# Reading an antibody interface with an NFYB/HAP3 subunit, mutation by mutation

A helical glutamate, reached by several antibody side chains at once, sits at the heart of this acidic site. The target is an NFYB/HAP3 family transcription factor subunit, possibly one domain of it, from a Candidatus Aenigmatarchaeota archaeon. The binder is an antibody Fv. All structures and binding changes here are computed, not measured.

Target sequence: MSEPKIRKNTLIKLARKAGIKRISKEALMELESFIIEMTEKISKKAIEFANHAKRMTVKKEDIELATR

Starting Fv: VH: QVQLQQSGPDVVRPGVSVKISCKGSGYTFAIAYMHWVKQSHAKSLEWIGVINLQLEVTKYNQKFKGKAAITVDKSSSTAYLELARLTSEDSAIYYCASSAGKRLMEYWGQGTSVTVSS VL: DIVLTQSPATLSVTPGDSVSLSCRASQTIDNALHWYQQKSHESPRLLIKYATQLESGIPSRFSGSGSGTDFTLSINSVETEDFGMYFCQQVLSLPFTFGAGTKLELK

The two are predicted to dock like this:
């Protein structure tokens, strides 16, 4: 059972833009996990909104509602 | 100081379900991860799954999908493990364990013994 | 699933001895390995996190080493309260898995 991954360089670039100078491997793994979990939560909510609208495609407004 | 208090032991008949509680004290419950671990008669430890307490996102060991359900009640700072359709193979001690990070089990409950008896 | 093989299964020692417990992973897990102690009738207790980092409140006679697939928990000068089970756990990938444990007992 494999989990989704985010490229480490992408995560490091995001962290540096937010002001982190150095980040440990362990901290990067925790950050990655939280980002993936947040994406899952938002996606599940957006799918519900799309389904209520009788659509198969998640649209921008579904994401906007799911992040409220 | 973080403390995890689990519900007391259960002796149940095959085929029913049981719900084990794990009550956390302290502010860290809301931003923590809660794991559940099974310790069978052979003393082996098996990871059942984890819930992100803030997001309520769960991940399960595939072995326990369909057997275990992990939930949380944030208002009471209590996590739950429900075990369905119990058999003698489910007789074990069940632990909750938490930490701020997903990959660490820093604080452990005292364990809940479940005995499935005909 | 990543399999962790602990050896020896049982280690009989006298207080004051120094010992090493082995945990080997079926594939590389980098440093994503934790060590736990479990005494009779108690919950597991975290000793070492991420292969080498001593958990707060754990005596300094405990130390961890290794990375990749080969890991060691060392106890310098065993004390009577150290007897019990020791488990390693990998946390690199789901499902997280534990070794079968090493029992540390009085000779």
């Amino acid at each position: 059972m494999s989990e989704p991954k985010i490229r480490k360089n992408t995560l490091i670039k995001l962290a540096r833009k937010a002001g982190i100078k150095r980040i440990s491997k362990e901290a990067l793994m925790e950050l990655e996990s939280f980002i993936i979990e947040m994406t899952e939560k938002i996606s599940k909510k957006a799918i519900e909104f799309a389904n209520h609208a009788k659509r198969m495609t998640v649209k921008k407004e579904d994401i906007e509602l799911a992040t409220r | 100081q973080v403390q995890l208090q689990q519900s007391g032991p259960d002796v149940v008949r095959p085929g029913v379900s049981v719900k084990i509680s794990c009550k956390g004290s302290g502010y860290t419950f809301a931003i923590a991860y809660m794991h559940w671990v099974k310790q069978s008669h052979a003393k082996s430890l098996e990871w059942i799954g984890v819930i992100n307490l803030q997001l309520e996102v769960t991940k399960y060991n595939q072995k326990f999908k369909g057997k275990a359900a992990i939930t949380v009640d944030k208002s009471s700072s209590t996590a739950y493990l429900e075990l369905a359709r119990l058999t003698s193979e489910d007789s074990a001690i069940y632990y909750c364990a938490s930490s701020a990070g997903k990959r660490l089990m820093e604080y452990w409950g005292q364990g809940t013994s479940v005995t499935v008896s005909s | 699933d990543i399999v962790l093989t602990q050896s020896p299964a049982t280690l009989s020692v006298t207080p004051g001895d120094s010992v090493s417990l082995s945990c080997r992973a079926s594939q590389t897990i980098d440093n994503a390995l934790h060590w736990y102690q479990q005494k009779s009738h108690e919950s597991p207790r975290l000793l070492i996190k991420y292969a080498t980092q001593l958990e707060s409140g754990i005596p300094s006679r405990f130390s961890g080493s290794g990375s990749g697939t080969d890991f060691t928990l060392s106890i310098n000068s065993v004390e009577t309260e150290d007897f019990g089970m020791y488990f390693c756990q990998q946390v690199l990938s789901l499902p997280f898995t534990f070794g079968a444990g090493t029992k540390l007992e009085l000779k």

Numbering runs sequentially along each chain. Binder residues are marked heavy or light, and each variant is compared with the incumbent, the best design so far.

The central glutamate is target E37. It initially hydrogen-bonds with heavy Y33 and N52, forms a salt bridge with heavy K102, and lies against heavy L55 and V57. The light chain meets target K25, E26 and E3.

## Heavy K59H

Q: What does heavy K59H do in CDR-H2?

A: Predicted affinity holds steady, and the starting design stays. The lysine's salt bridge to target E40 becomes a histidine hydrogen bond, suggesting that a full positive charge is optional here.

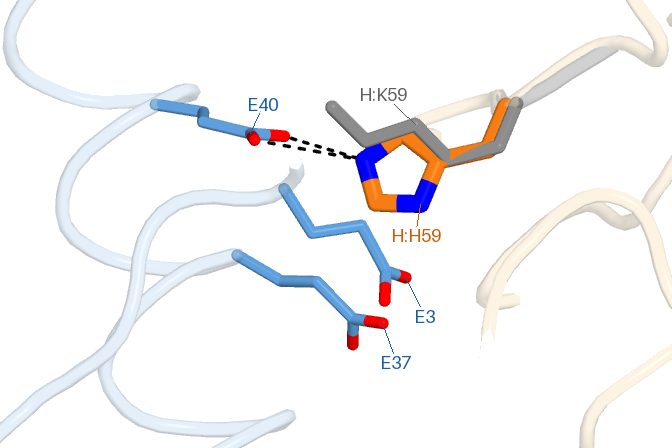
Heavy K59H near target E3, E37 and E40, with the old side chain gray, the new one orange and target residues blue. Here and below, any dashes link polar atoms that lie close in one sampled model; some don't hold up in repeat predictions, and the text doesn't count them.

## Heavy K59H and light L92Q

Q: What if heavy K59H comes with light L92Q in CDR-L3?

A: Predicted affinity is about the same, so neither is kept. Heavy H59 gives up the salt bridge and only grazes target E37 and E40. Light Q92 brushes target M29, where leucine had no stable contact.

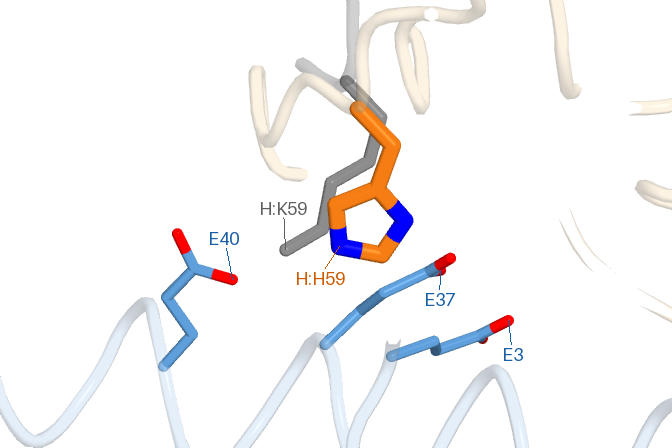
Heavy K59H with target E3, E37 and E40.

## Heavy A30E

Q: How does heavy A30E, in CDR-H1, fare?

A: Predicted affinity rises sharply, making this the incumbent. Neither alanine nor glutamate holds a steady contact with the target, and light D30 stops packing against target K25. The contacts do not explain the gain.

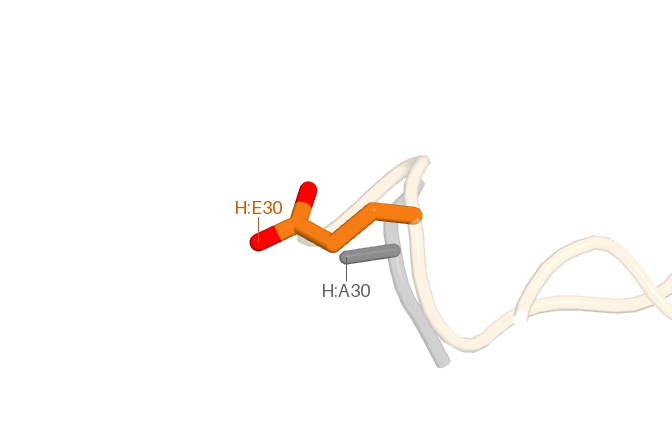
Heavy A30E, with no target residue close enough to draw.

## Heavy L55M and R103L

Q: What follows from heavy L55M in CDR-H2 plus heavy R103L in CDR-H3?

A: Predicted affinity falls steeply, and the pair is dropped. Methionine covers target F34, E37, M38 and K41 as leucine did. Heavy L103 lies against target M29 and E30 and retains the backbone hydrogen bond to E30, but loses arginine's bond to target S33. Heavy Q54 also leaves target F34. Removing a positive, hydrogen-bonding group from an acidic site may be costly, though neither mutation is tested alone.

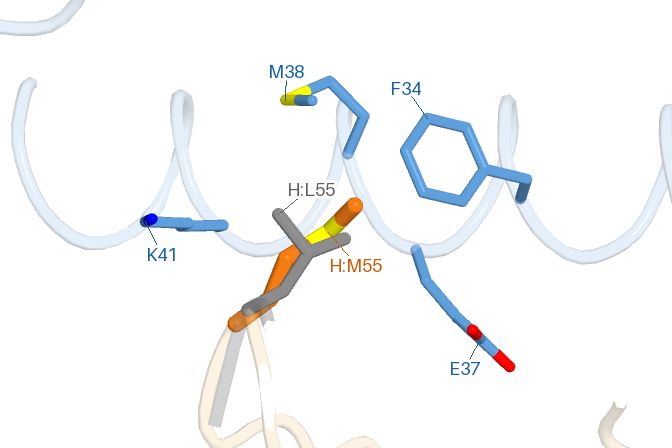
Heavy L55M with target F34, E37, M38 and K41.

## Heavy V57Y

Q: What is the effect of heavy V57Y in CDR-H2?

A: There is a large fall in predicted affinity, so valine stays. Valine rests on target E37 and K41; tyrosine also covers target E40 and hydrogen-bonds to E40 and K44. However, heavy L55 loses target K41, and light Q53 loses its hydrogen bond to target E26. The bulky ring may disturb the wider fit.

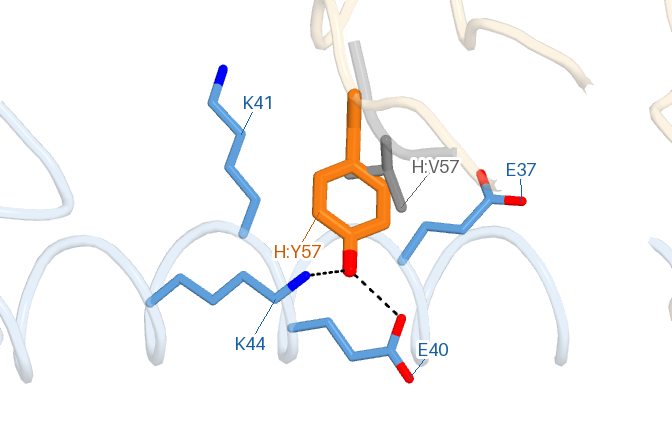
Heavy V57Y with target E37, E40, K41 and K44.

## Light L94E

Q: What happens with light L94E in CDR-L3?

A: Predicted affinity barely moves, and leucine is retained. Glutamate packs against target E3, as leucine does, and adds a backbone hydrogen bond. It also brings like charges together, so the effects may cancel.

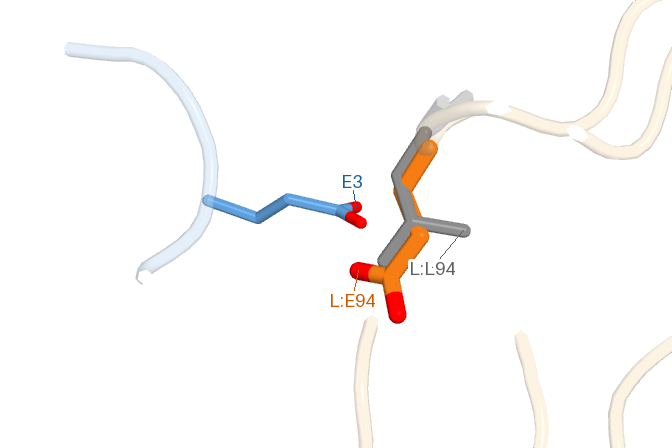
Light L94E beside target E3.

## Light A32V and L92Q

Q: How do light A32V in CDR-L1 and light L92Q perform together?

A: They leave predicted affinity level and are not kept. Valine reaches target M29, which alanine did not, and light D30 settles back against target K25. Glutamine skims M29 much as leucine does. This added packing appears to count for little.

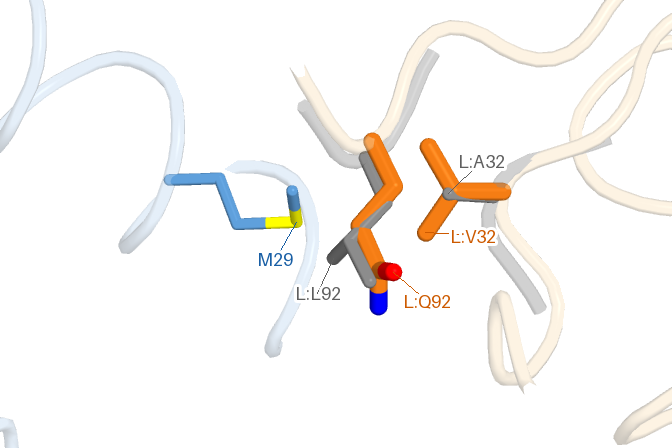
Light A32V and L92Q with target M29.

## Light L92R

Q: What does light L92R do in CDR-L3?

A: Predicted affinity is essentially unchanged, as is the incumbent. Arginine exchanges leucine's faint touch on target M29 for a place near the similarly charged target K5. The position seems peripheral enough to tolerate this.

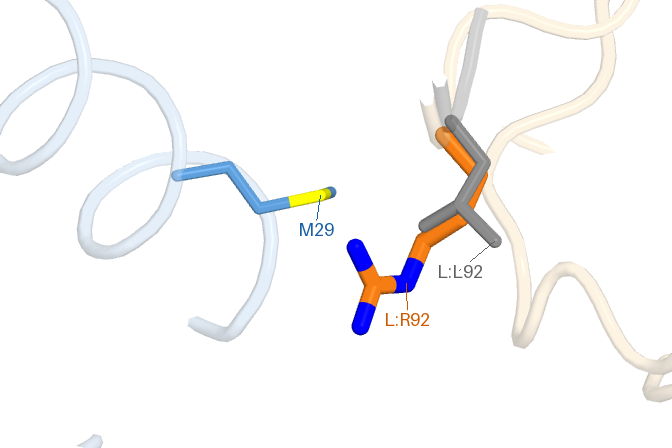
Light L92R with target M29.

## Heavy K59H and G101A

Q: What if heavy K59H is paired with heavy G101A in CDR-H3?

A: Predicted affinity rises, and both join heavy A30E in the incumbent. Histidine again replaces the salt bridge to target E40 with a hydrogen bond. Alanine packs against target E30, which glycine hardly reached. Its methyl group may fill a gap or steady the loop, but G101A is never tested alone, so the gain belongs to the pair.

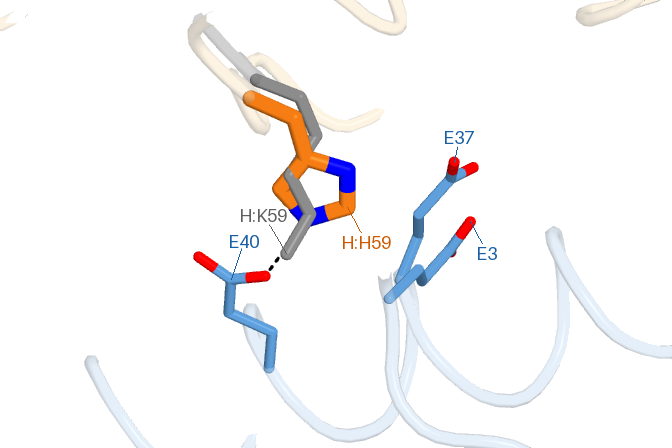
Heavy K59H with target E3, E37 and E40.

## Light L92Q and L94E

Q: How do light L92Q and L94E combine in CDR-L3?

A: Predicted affinity stays flat, and both leucines remain. Glutamine still only grazes target M29. Glutamate keeps the packing on target E3, again adding a backbone hydrogen bond alongside an unfavorable charge pairing.

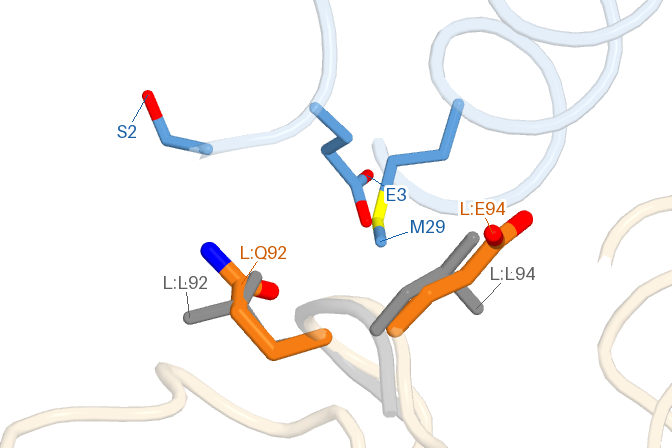
Light L94E and L92Q with target S2, E3 and M29.

## Heavy Y33L and light L92G

Q: What comes of heavy Y33L in CDR-H1 with light L92G?

A: Predicted affinity falls a long way, and the variant is discarded. It yields no reliable pose, so its contacts are unknown. Leucine cannot supply tyrosine's hydrogen bond to target E37, while glycine may loosen CDR-L3, where leucine only brushed target M29. Either could contribute.

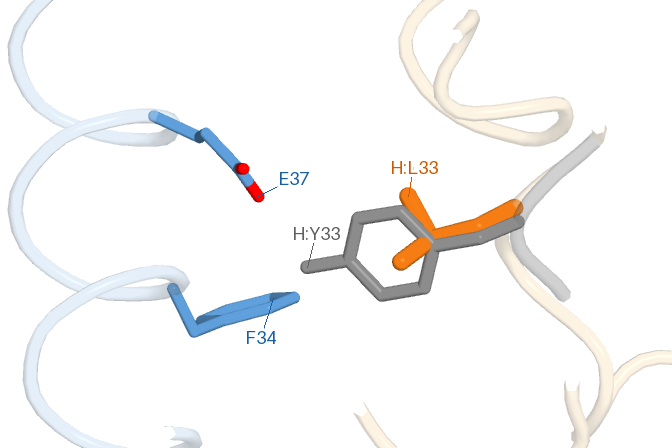
Heavy Y33L, laid onto the earlier design's pose, with target F34 and E37.

## Heavy A101R and light S93N

Q: How does heavy A101R fare with light S93N in CDR-L3?

A: Predicted affinity falls heavily, so neither is adopted. Arginine lies against target E30, as alanine did, without forming a salt bridge. Asparagine hydrogen-bonds to target K5, where serine had no lasting contact. Crowding by arginine is plausible, but the mutations cannot be separated.

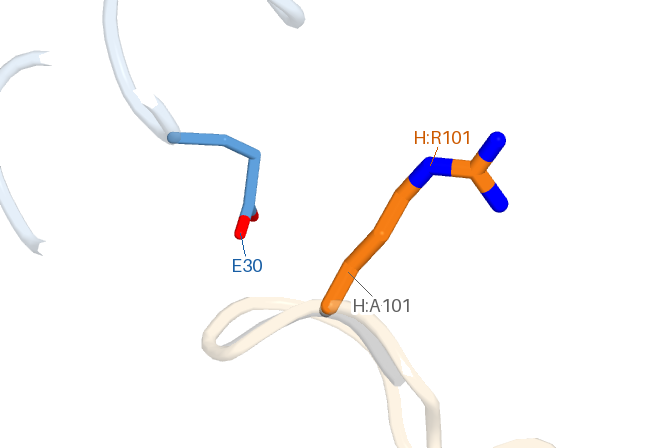
Heavy A101R beside target E30.

## Heavy Y33N

Q: What does heavy Y33N do on its own?

A: It brings a steep fall in predicted affinity, and tyrosine stays. Asparagine loses both the packing and the hydrogen bond to target E37. Heavy H59 now leans on E37, while heavy V57 loses target K41. Polarity alone seems insufficient without tyrosine's reach and ring.

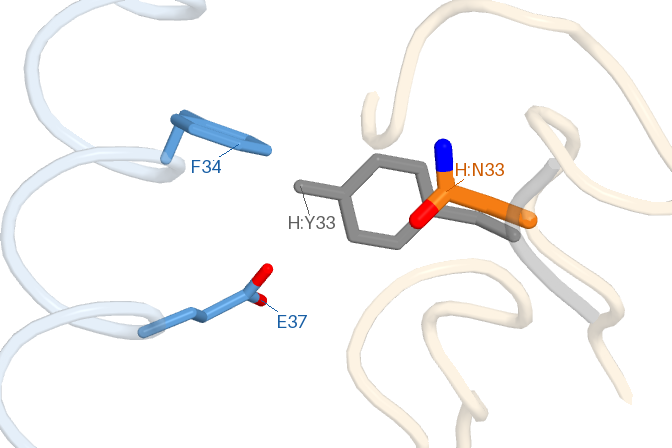
Heavy Y33N with target F34 and E37.

## Heavy Q54D and V57K

Q: What is the result of heavy Q54D and V57K, both in CDR-H2?

A: Predicted affinity falls far below the incumbent's, and both are dropped. No trustworthy pose emerges. In the incumbent, glutamine rests on target F34, and valine on target E37, E40 and K41. Aspartate may suit an aromatic neighbor poorly, and lysine may be too long or be repelled by K41, but the cause is unresolved.

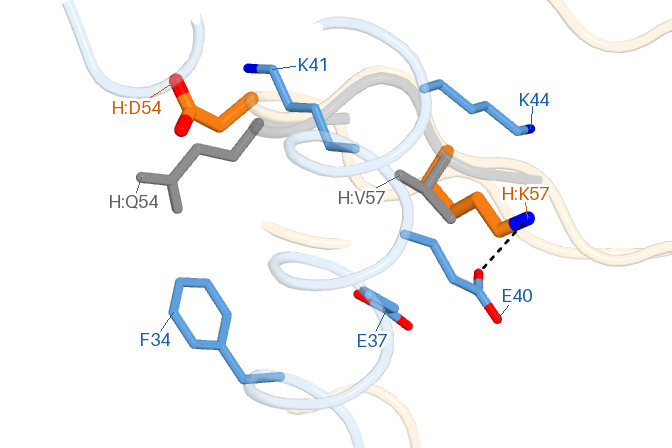
Heavy V57K and Q54D with target F34, E37, E40, K41 and K44.

## Heavy A101N

Q: How does heavy A101N fare in CDR-H3?

A: Predicted affinity falls, leaving alanine in place. Both residues pack against target E30, so the contacts offer no clear reason. Taken with the arginine variant, this suggests that a small nonpolar side chain fits best.

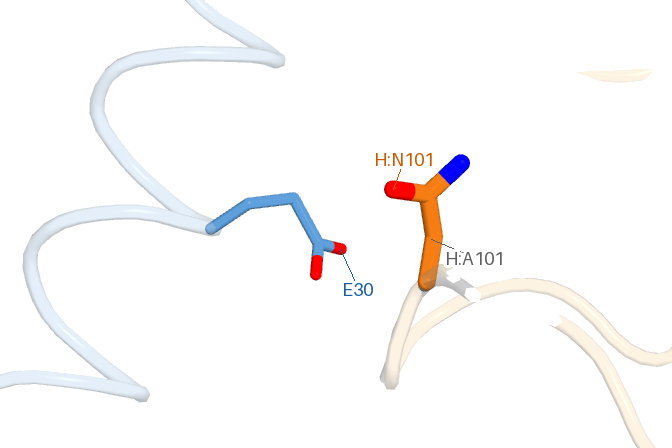
Heavy A101N beside target E30.

## Light D30E

Q: What does light D30E do in CDR-L1?

A: Predicted affinity is much as before, and aspartate stays. Either acid lies against target K25 and forms a salt bridge with it, probably because the flexible lysine accommodates both lengths.

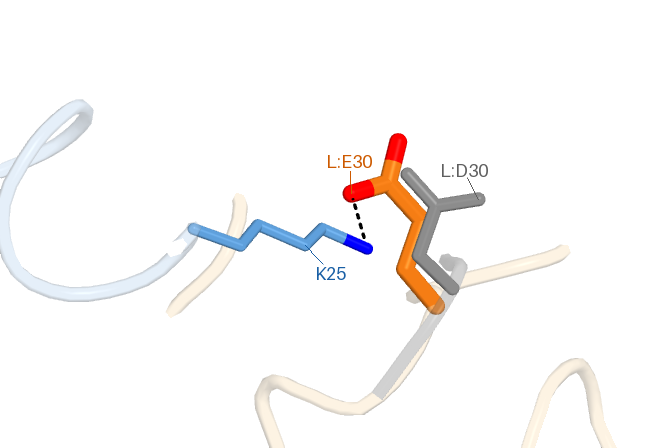
Light D30E beside target K25.

## Heavy V57G and light S93I

Q: What happens when heavy V57G accompanies light S93I?

A: Predicted affinity falls sharply, and the incumbent stands. Glycine gives up valine's packing on target E37, E40 and K41. Heavy Q54 loses target F34, and heavy H59 its hydrogen bond to target E40. Light I93, like serine, makes no steady contact. The losses point toward a less well seated CDR-H2, though neither mutation is isolated.

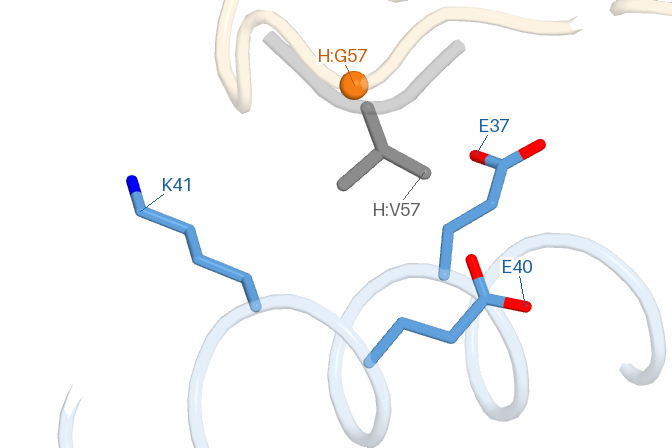
Heavy V57G with target E37, E40 and K41.

## The resulting design

The best design carries heavy A30E, K59H and G101A. Its predicted affinity is far above the starting design's, and its modelled interface is moderately confident.

Final Fv: VH: QVQLQQSGPDVVRPGVSVKISCKGSGYTFEIAYMHWVKQSHAKSLEWIGVINLQLEVTHYNQKFKGKAAITVDKSSSTAYLELARLTSEDSAIYYCASSAAKRLMEYWGQGTSVTVSS VL: DIVLTQSPATLSVTPGDSVSLSCRASQTIDNALHWYQQKSHESPRLLIKYATQLESGIPSRFSGSGSGTDFTLSINSVETEDFGMYFCQQVLSLPFTFGAGTKLELK

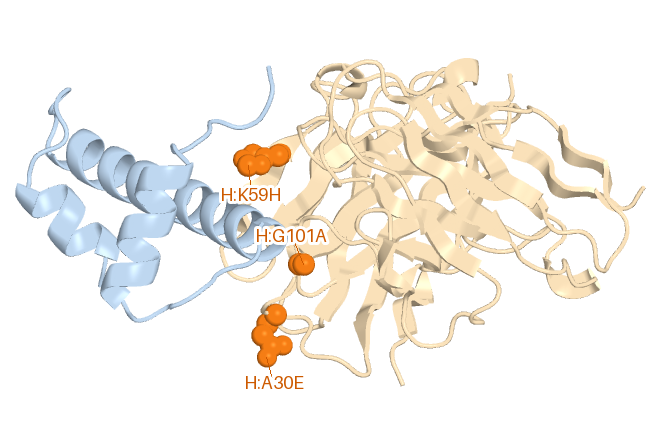
The final complex, with the target pale blue, the binder pale orange and side chains that differ from the start as orange spheres.

## What this target wants from a binder

The predictions favor a close fit around target E37: tyrosine at heavy 33 for packing and hydrogen bonding, and compact, nonpolar valine at heavy 57. Heavy N52 and K102 supply further polar partners, though neither is varied. Heavy Q54 and L55 cover target F34, and heavy R103 bonds to target M29, E30 and S33; these three are changed only in pairs, so keeping them is the cautious choice.

The predictions also favor alanine at heavy 101, with histidine at heavy 59 as a donor to target E40. Glutamate at heavy 30 gives a large computed gain without any steady target contact.

The light chain appears more forgiving. Either acid serves at light 30, and light 92 and 94 accept some polar or charged replacements. Light N31 and Y50 meet target E26 but are untested.

The predictions argue against shortening heavy Y33, enlarging heavy A101, or moving heavy V57 far from its present size. New contacts alone are a poor guide, since a side chain can add hydrogen bonds while predicted affinity falls.